# A minibinder interface on bacterial adenylate kinase

Target, bacterial adenylate kinase: MLNLVLFGPPGAGKGTQSEKLLEKYGLIHLSTGDILRGEMKAETELGLKAKSLIEAGNLVPDEVVIGMIDNKISENLNAKGFIFDGFPRTQAQAEALDKVLEEKGTGVSVMLSLEVAEEELVKRLLERGKYSGRADDANEETIKNRISVYNKETSVLVDYYSAQSKHVGIYGVGTIDEIFEKLSNAIDSIQVG

Starting design, a 63-residue minibinder: SDEEEKKFFELVKIFLKMRKKAGLEGVPMEKFAPVLSYLEDFPELISEKDAKKMFKNLFKQFQ

Here is the predicted structure of the unmutated complex.
């Protein structure tokens, strides 16, 4: 089973690359948002719990999120694998994901991180913001804070997965197809080895 | 999506404004990361009202 954790900063094109990887490798996309949305819309026990917590101003605890992920994996045991998006973001979450996958007889195959210099990301995101109708200092500060949050989360997960020899950094500058080829080559190298 | 990204951007602007009013600009950004990452994952599931509650609850830890 091929299980990918894909990380990329805002403006790196992670969504586009995820779509191409899903199609090429026949994977199921497990985004935390989509899973929560589905559980809440279906009014499952976990979905109702999550809704109540959010309305009280609380985060949905990891045990609820991992329970939803576990259910989704169990519903798709014949899949070629998954791309995990938005989870994990902490060491504790990465450990919990590893335990769920181990119970299914599998594991994280690789964590892939798109690497783009901060200056390039700021430039790309500011150019996108010109069409929002508010090009001011708040826009730039917001963009820089998104990148700062991403960098902190990425550092923690890089340490965790590198300790298992499961991290590959991908230089995220180039065309969509050039970056996709690098991602594909990294994945194919793991499956051969 | 563009709509999700727009919603997240609006919530982060509110966060930054509330952080400033609370006098927490000296607190390193990583202390707020759990909430900000959360909002990035599913911004459309979280109303502005609920997000403000999350920020107030988070800020109490530093005041």
């Amino acid at each position: 089973m091929l299980n990918l954790v894909l990380f990329g900063p805002p403006g790196a094109g992670k969504g586009t690359q995820s779509e191409k990887l899903l199609e090429k490798y026949g994977l199921i996309h497990l985004s935390t948002g989509d899973i929560l949305r589905g559980e809440m819309k279906a009014e499952t026990e976990l979905g109702l719990k999550a809704k109540s917590l959010i309305e009280a101003g609380n985060l949905v605890p990891d045990e609820v999120v991992i329970g939803m992920i576990d259910n989704k994996i169990s519903e798709n045991l014949n899949a070629k694998g998954f791309i995990f998006d938005g989870f994990p973001r902490t060491q504790a979450q990465a450990e919990a994901l590893d335990k769920v996958l181990e119970e299914k007889g599998t594991g994280v195959s690789v964590m892939l991180s798109l690497e783009v210099a901060e200056e390039e990301l700021v430039k790309r995101l500011l150019e996108r913001g010109k069409y929002s109708g508010r090009a001011d200092d708040a826009n730039e500060e917001t963009i820089k804070n998104r990148i700062s949050v991403y960098n902190k989360e990425t550092s923690v997960l890089v340490d965790y997965y590198s300790a298992q020899s499961k991290h590959v950094g991908i230089y995220g500058v180039g065309t969509i197809d050039e970056i996709f080829e690098k991602l594909s080559n990294a994945i194919d190298s793991i499956q051969v080895g | 999506s563009d709509e999700e990204e727009k919603k997240f951007f609006e919530l982060v602007k509110i966060f930054l404004k509330m952080r400033k009013k609370a006098g927490l600009e000296g607190v390193p950004m990583e202390k707020f990361a759990p909430v900000l990452s959360y909002l990035e994952d599913f911004p459309e599931l979280i109303s502005e009202k609920d997000a403000k509650k999350m920020f107030k609850n988070l800020f109490k830890q530093f005041q």

The site combines charged and nonpolar surfaces. Binder helix 1 lies along target T142 and R146, helix 2 reaches target R89 and L59, the following loop covers target L36 and R37, and helix 3 rests near target I54 and G57. Every structure and binding outcome here comes from a prediction model, not from measurement.

## Helix 1 and the surface around target T142

With F to Y at position 8 and V to A at position 12, the binder is predicted to outperform the starting design. Y8 keeps the contact with target R146 and adds T142, which the smaller A12 still touches. Binder F9 also gains target I143. Trimming one side chain may let its neighbors settle closer, though the two effects cannot be separated. This variant becomes the working design.

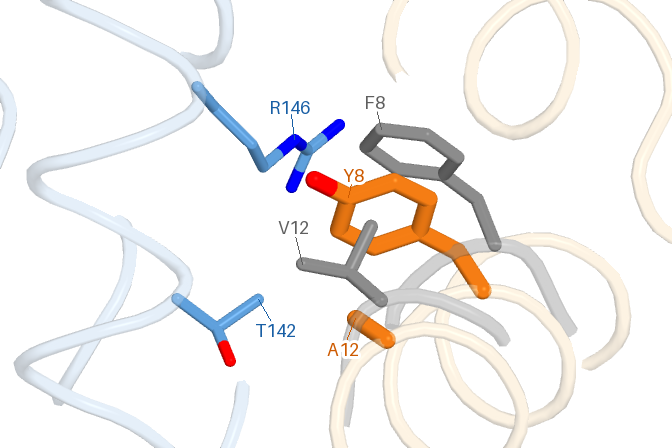
F to Y at position 8 and V to A at position 12 near target T142 and R146, with old side chains gray, new ones orange and target residues blue. Throughout, dashed lines are the polar contacts of just the one model drawn; the text follows the consensus of the predictions, so the two can differ.

Per the model, F to Y at position 9 with D to E at position 50 moves binding upward from the working design. In helix 1, the ring stays against target T142 and I143, leaves N139 and gains a hydrogen bond to R146. In helix 3, E50 keeps its contacts with target I54 and E55, despite sitting near the latter's like charge. The hydrogen bond is a plausible contributor, but is not tested alone. Both replacements carry forward.

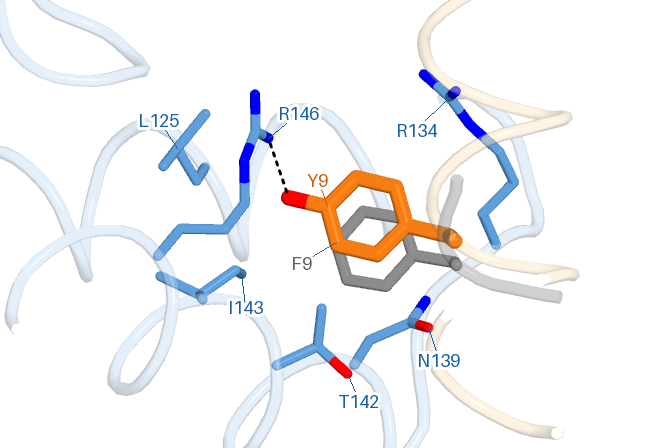
F to Y at position 9, with target T142, I143 and R146.

Should the binder take Y to L at position 9, V to I at position 35, S to K at position 37 and Q to K at position 61, predicted recognition deteriorates sharply. L9 loses the ring's contacts with target T142, I143 and R146, and I35 loses target L59. K37 turns a hydrogen bond to target E153 into a salt bridge, but brings positive charge against R89. Position 61 stays off the interface. Lost packing is a likely cause, and the working design stands.

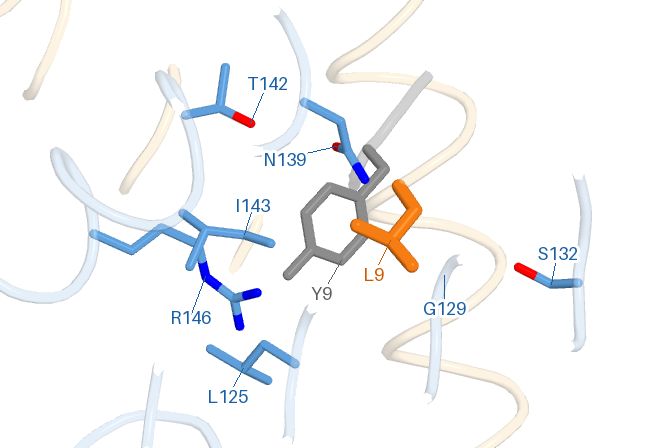
Y to L at position 9, with target S132, T142, I143 and R146.

In silico, a variant with A to H at position 12 and I to M at position 46 has affinity on par with the working design. H12 extends from target T142 to N145, while binder K13 loses its salt bridge to target D136. In the loop, M46 only grazes target I54, as isoleucine does. Position 12 appears to have room for a larger residue, but neither replacement is kept.

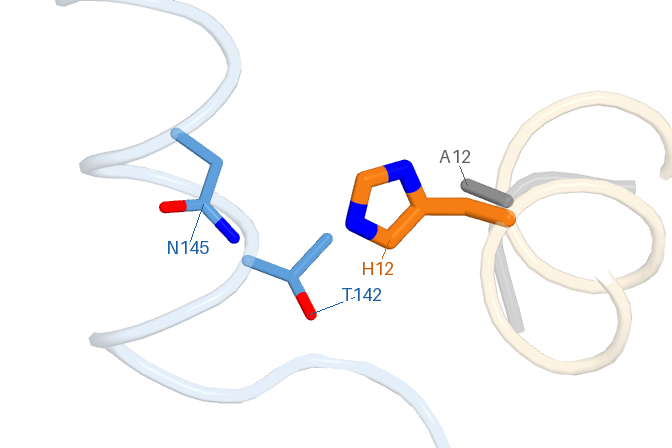
A to H at position 12, beside target T142 and N145.

Relative to the working design, Y to F at position 9 with E to I at position 30 gives an equivalent binder in the model. F9 retains target T142 and I143 and regains N139, but cannot hydrogen-bond to R146. I30 trades a hydrogen bond to target S148 for contact with V149, keeping K152. The ring at position 9 may therefore matter more than its hydroxyl, unless I30 is compensating. The variant is set aside.

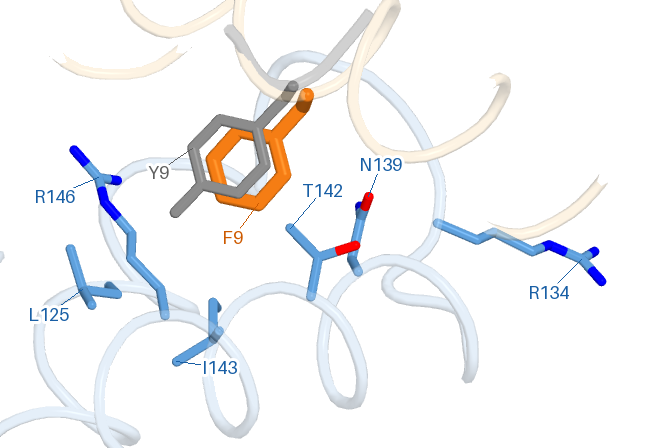
Y to F at position 9, near target N139, T142, I143 and R146.

## The charges facing target R146

With E to N at position 30, E to Q at position 40 and N to T at position 57, the binder is expected to underperform the working design. In helix 2, Q40 still hydrogen-bonds to target R146, but a neutral amide cannot keep the salt bridge. N30 loses the hydrogen bond to target S148, and T57 loses the one to the backbone of target G57. Any of these losses could contribute, and all three replacements are dropped.

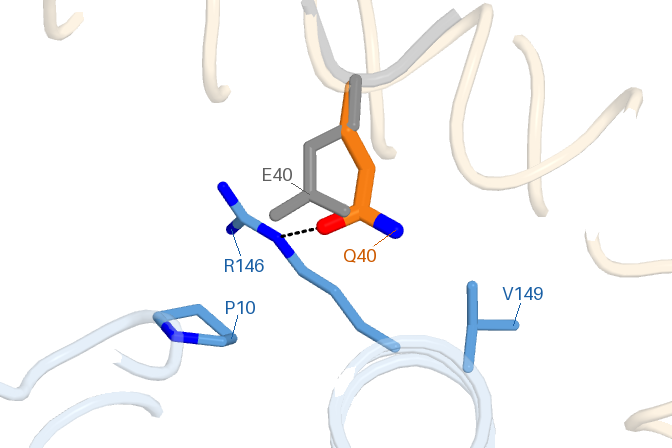
E to Q at position 40, with target P10, R146 and V149.

After E to A at position 5 and E to W at position 40, modelled binding moves downward. Both glutamates form salt bridges with target R146 in the working design. A5 merely brushes target R128, and W40 lies against P10, L125 and R146. Binder Y9 also loses its hydrogen bond to target R146. Added nonpolar contact apparently does not repay leaving this arginine without its partners, so the glutamates stay.

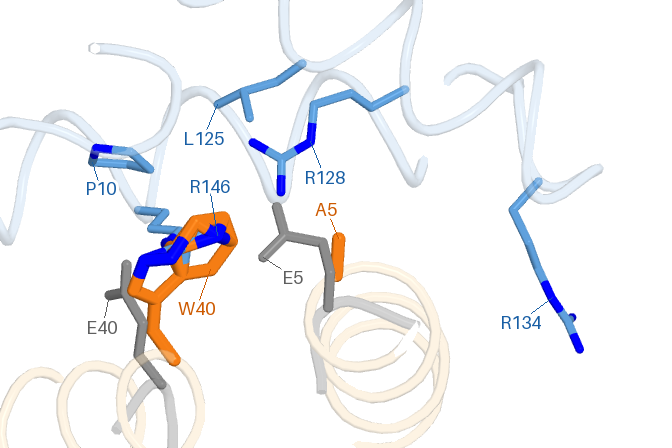
E to W at position 40 and E to A at position 5, near target L125, R128 and R146.

## The patches around target L59 and V149

Should the binder receive K to Q at position 13, E to V at position 50 and M to L at position 54, recognition is predicted to continue unaltered. Q13 exchanges a salt bridge with target D136 for hydrogen bonds to T142 and the A138 backbone. V50 removes the like charge beside target E55, and L54 shifts from target I54 toward N58 and L59. These may be even trades, and none is adopted.

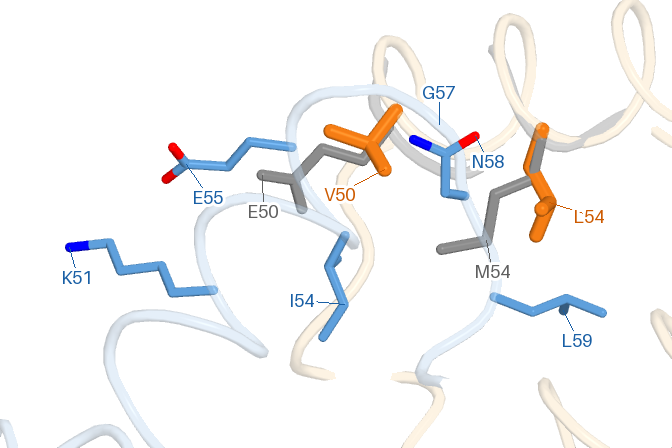
E to V at position 50 and M to L at position 54, near target I54, E55, G57 and L59.

Computed affinity stays level with the working design for K to E at position 21, Y to F at position 38 and F to Y at position 42. Position 21 has no lasting target contact either way. In helix 2, F38 keeps target L59 and gains I54, but loses V60 and the hydrogen bond to its backbone. In the loop, Y42 adds a hydrogen bond to target T32 while still covering G33 and L36. The working design is unchanged.

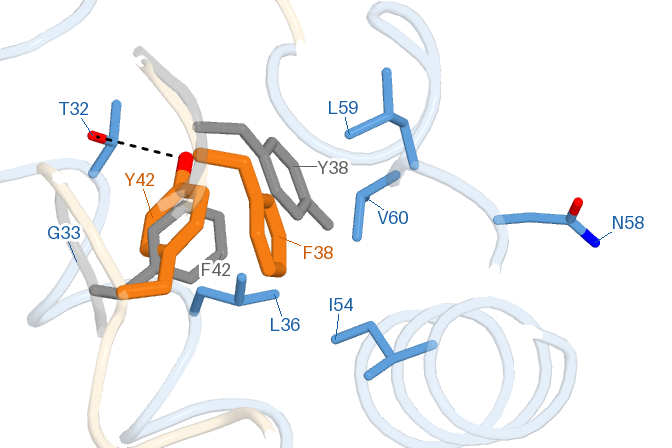
Y to F at position 38 and F to Y at position 42, with target T32, L36, L59 and V60.

Relative to the working design, Y to E at position 38 with L to D at position 45 makes a far poorer binder by prediction. The original residues cover target L59 and V60, and L36 and R37, respectively. The model cannot place this variant with confidence, so its contacts are unknown. Charged groups are costly to bury against nonpolar side chains, which may explain the result. It is discarded.

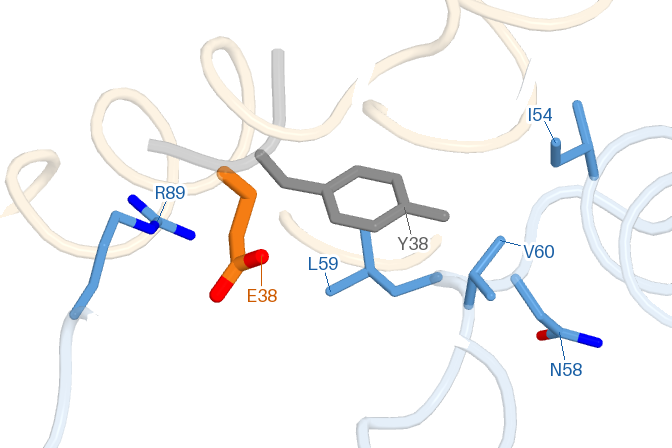
Y to E at position 38, with target I54, L59 and V60.

With A to Y at position 33 and Y to F at position 38, the binder outperforms the working design in the model. Where alanine touches only target V149, Y33 spreads across S148, V149 and K152. F38 gives up the backbone hydrogen bond but covers target I54, L59 and V60, and binder S37 gains a hydrogen bond to target R89. Since F38 also appears in an earlier level variant, Y33 is the likelier contributor. Both enter the working design.

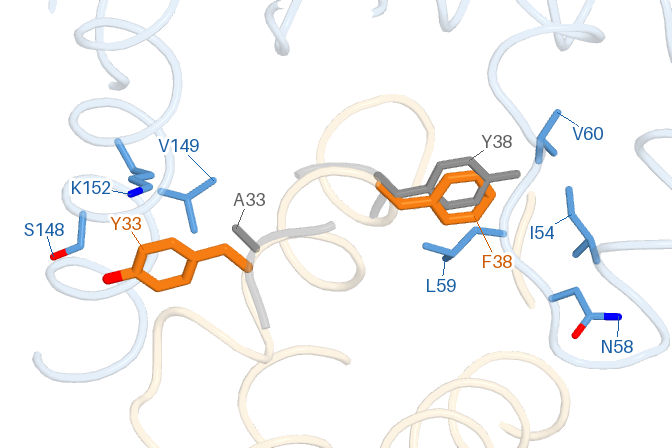
Y to F at position 38 and A to Y at position 33, with target I54, L59, V60, V149 and K152.

Per the model, binding moves neither up nor down after E to K at position 4, K to R at position 6, E to A at position 10 and E to D at position 50. K4 swaps a salt bridge with target R37 for a like-charge approach, while R6 gains a hydrogen bond to the target S132 backbone and rests against R134. A10 skims target D137, and D50 stays against I54 and E55. These positions seem tolerant, or their effects cancel. None carries forward.

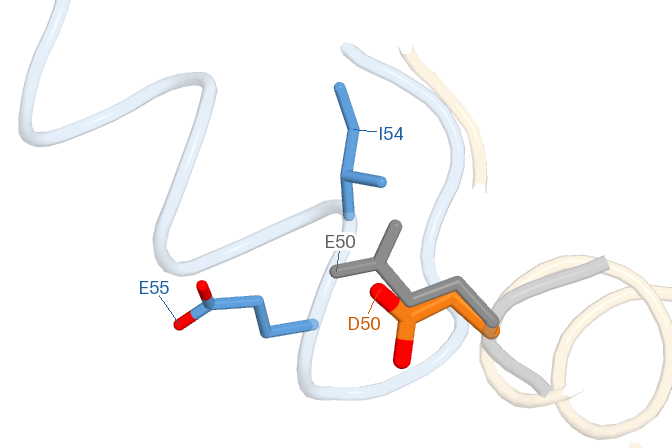
E to D at position 50, beside target I54 and E55.

Should K to R at position 6, Y to A at position 33 and F to Y at position 42 be made, predicted recognition deteriorates. R6 finds no stable partner here, and Y42 again hydrogen-bonds to target T32. A33 gives up target S148 and K152, and binder S37 loses its hydrogen bonding to target R89. R6 and Y42 each occur in level variants, which points toward the missing ring at position 33. The working design keeps Y33.

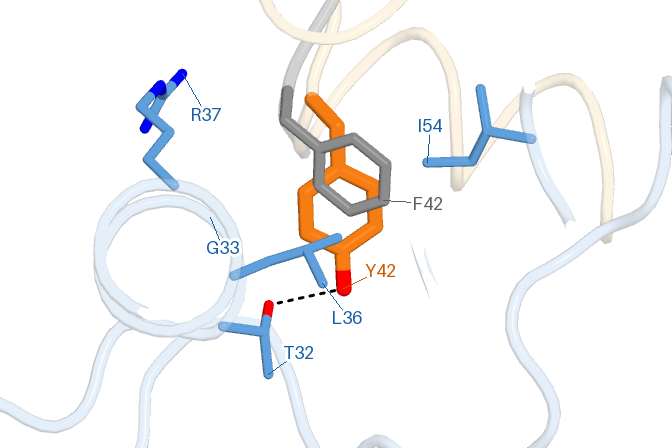
F to Y at position 42, near target T32, G33 and L36.

In silico, affinity declines steeply from the working design with K to G at position 6 and F to I at position 38. I38 holds only target L59, losing I54 and V60, and binder S37 again loses its hydrogen bonding to target R89. The shorter, branched side chain seems unable to span the patch. G6 removes just a marginal contact with target R134, but glycine may also destabilize helix 1. Neither is retained.

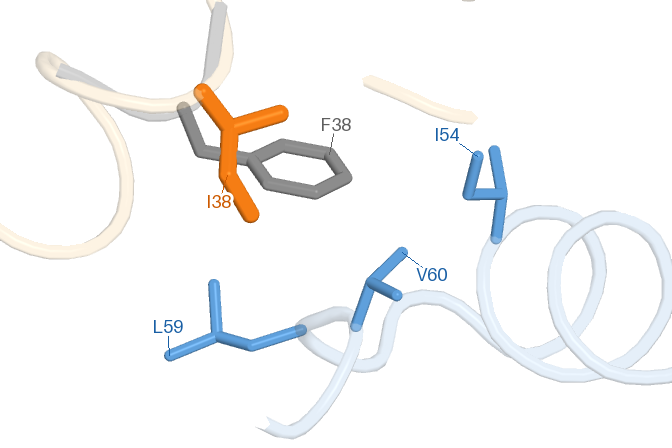
F to I at position 38, with target I54, L59 and V60.

## The region around target R37 and R89

Relative to the working design, E to K at position 10, F to L at position 15, F to Y at position 42 and E to D at position 44 make a better predicted binder. Y42 adds contact with target T32, and D44 preserves the salt bridge to R37. L15, like the phenylalanine, is off the interface. K10 only grazes target D137, but binder Y9 and K13 now engage that aspartate, K13 through a salt bridge. Y42 has appeared without a gain before, so the contacts single out no cause. All four are adopted.

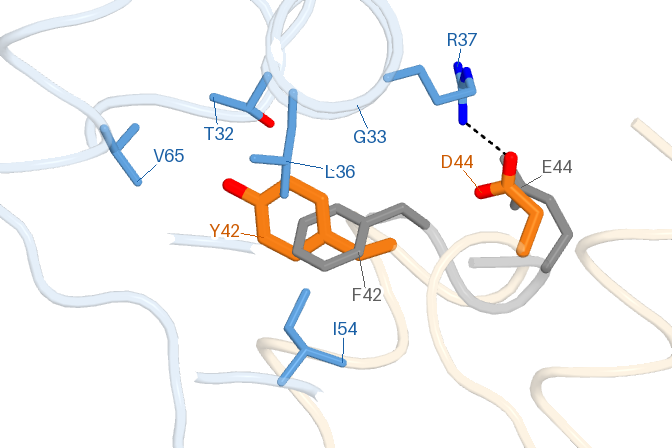
F to Y at position 42 and E to D at position 44, near target T32, L36 and R37.

With S to E at position 37 and E to Y at position 50, the binder is predicted to fall short of the working design. S37 hydrogen-bonds to both target R89 and E153, whereas E37 forms a salt bridge with the first and crowds the like charge of the second. Lysine here poses the opposite problem, suggesting that a small neutral residue suits this spot. Y50 stays against target I54 and E55, while binder K13 loosens its hold on target D136. The variant is dropped.

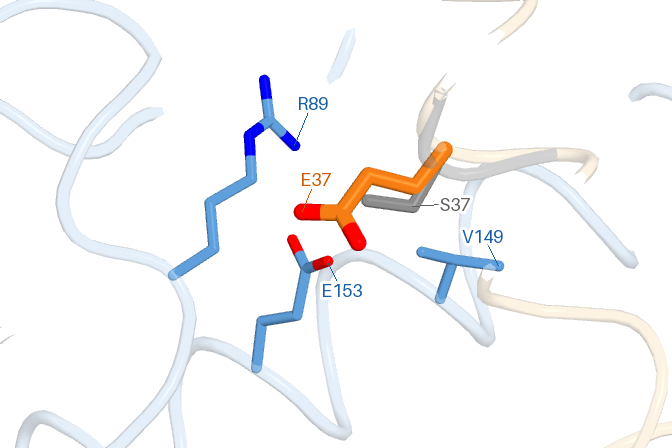
S to E at position 37, with target R89, V149 and E153.

Modelled binding holds steady after E to Q at position 4, D to S at position 41 and E to R at position 50. Q4 loses the salt bridge to target R37, and S41 reduces the one with R89 to a hydrogen bond. R50 keeps target E55 but leaves I54. Neither salt bridge looks essential, although removing the like charge at position 50 could offset their loss. The working design stays as it is.

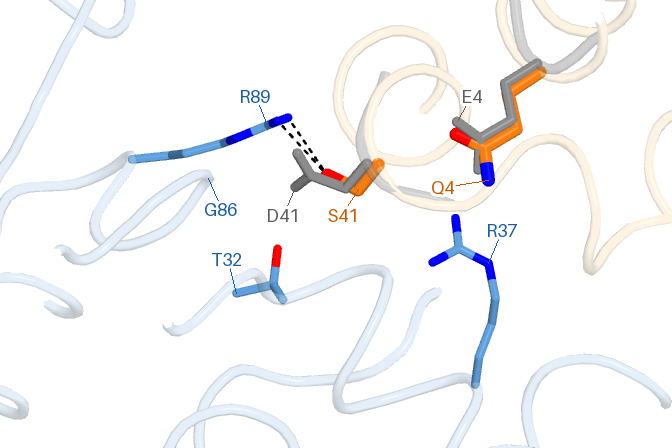
D to S at position 41 and E to Q at position 4, near target R37 and R89.

Should E to K at position 4, D to H at position 41 and L to Y at position 58 be made, recognition is expected to improve. H41 replaces the salt bridge to target R89 with packing against G86 and R89. In helix 3, Y58 reaches target L59, where leucine makes no lasting contact, and binder L45 gains target M40. K4 again puts like charge near target R37, so the new packing is the more plausible source of the gain. All three are kept.

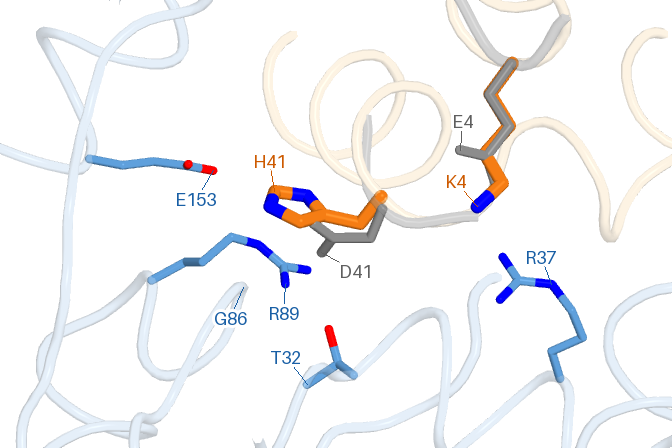
D to H at position 41 and E to K at position 4, near target R37, G86 and R89.

## The assembled interface

That variant is the best overall, predicted to bind far better than the starting design and with a confidently modelled interface.

Final design: SDEKEKKYYKLAKILLKMRKKAGLEGVPMEKFYPVLSFLEHYPDLISEKEAKKMFKNYFKQFQ

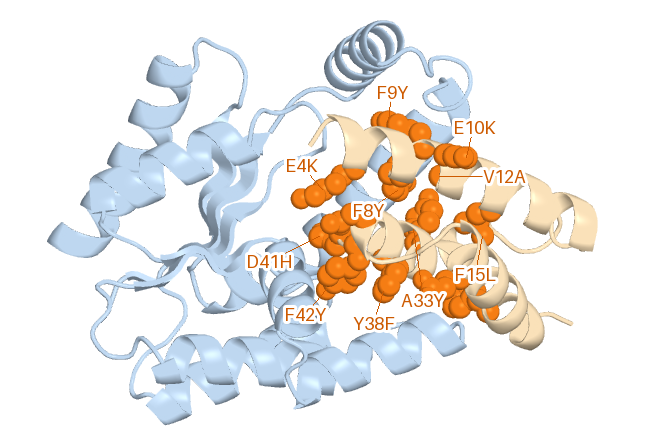
The whole final complex, with the target pale blue, the binder pale orange and side chains that differ from the start as orange spheres.

## What the target wants

Because replacements come in groups, each preference is an inference. The predictions favor aromatic rings at binder position 9, against target T142 and I143; at 33, across target S148, V149 and K152; and at 38, over target I54, L59 and V60. Either F or Y appears workable at 9 and 38. H41 against target R89 and Y58 against target L59 belong to the best design, on thinner evidence.

They also favor glutamates at binder positions 5 and 40 to pair with target R146, and a small neutral hydrogen-bonding residue at 37 between target R89 and E153. The best design covers target L36 with Y42 and L45, pairs D44 with target R37, and uses N57 to hydrogen-bond to the target backbone. Binder positions 4, 12 and 50 appear more permissive.

The predictions disfavor smaller aliphatic residues in place of the rings at 9, 33 and 38, loss of the negative charge facing target R146, either charge at 37, and acidic residues at 38 and 45 together. Glycine within helix 1 also deserves caution.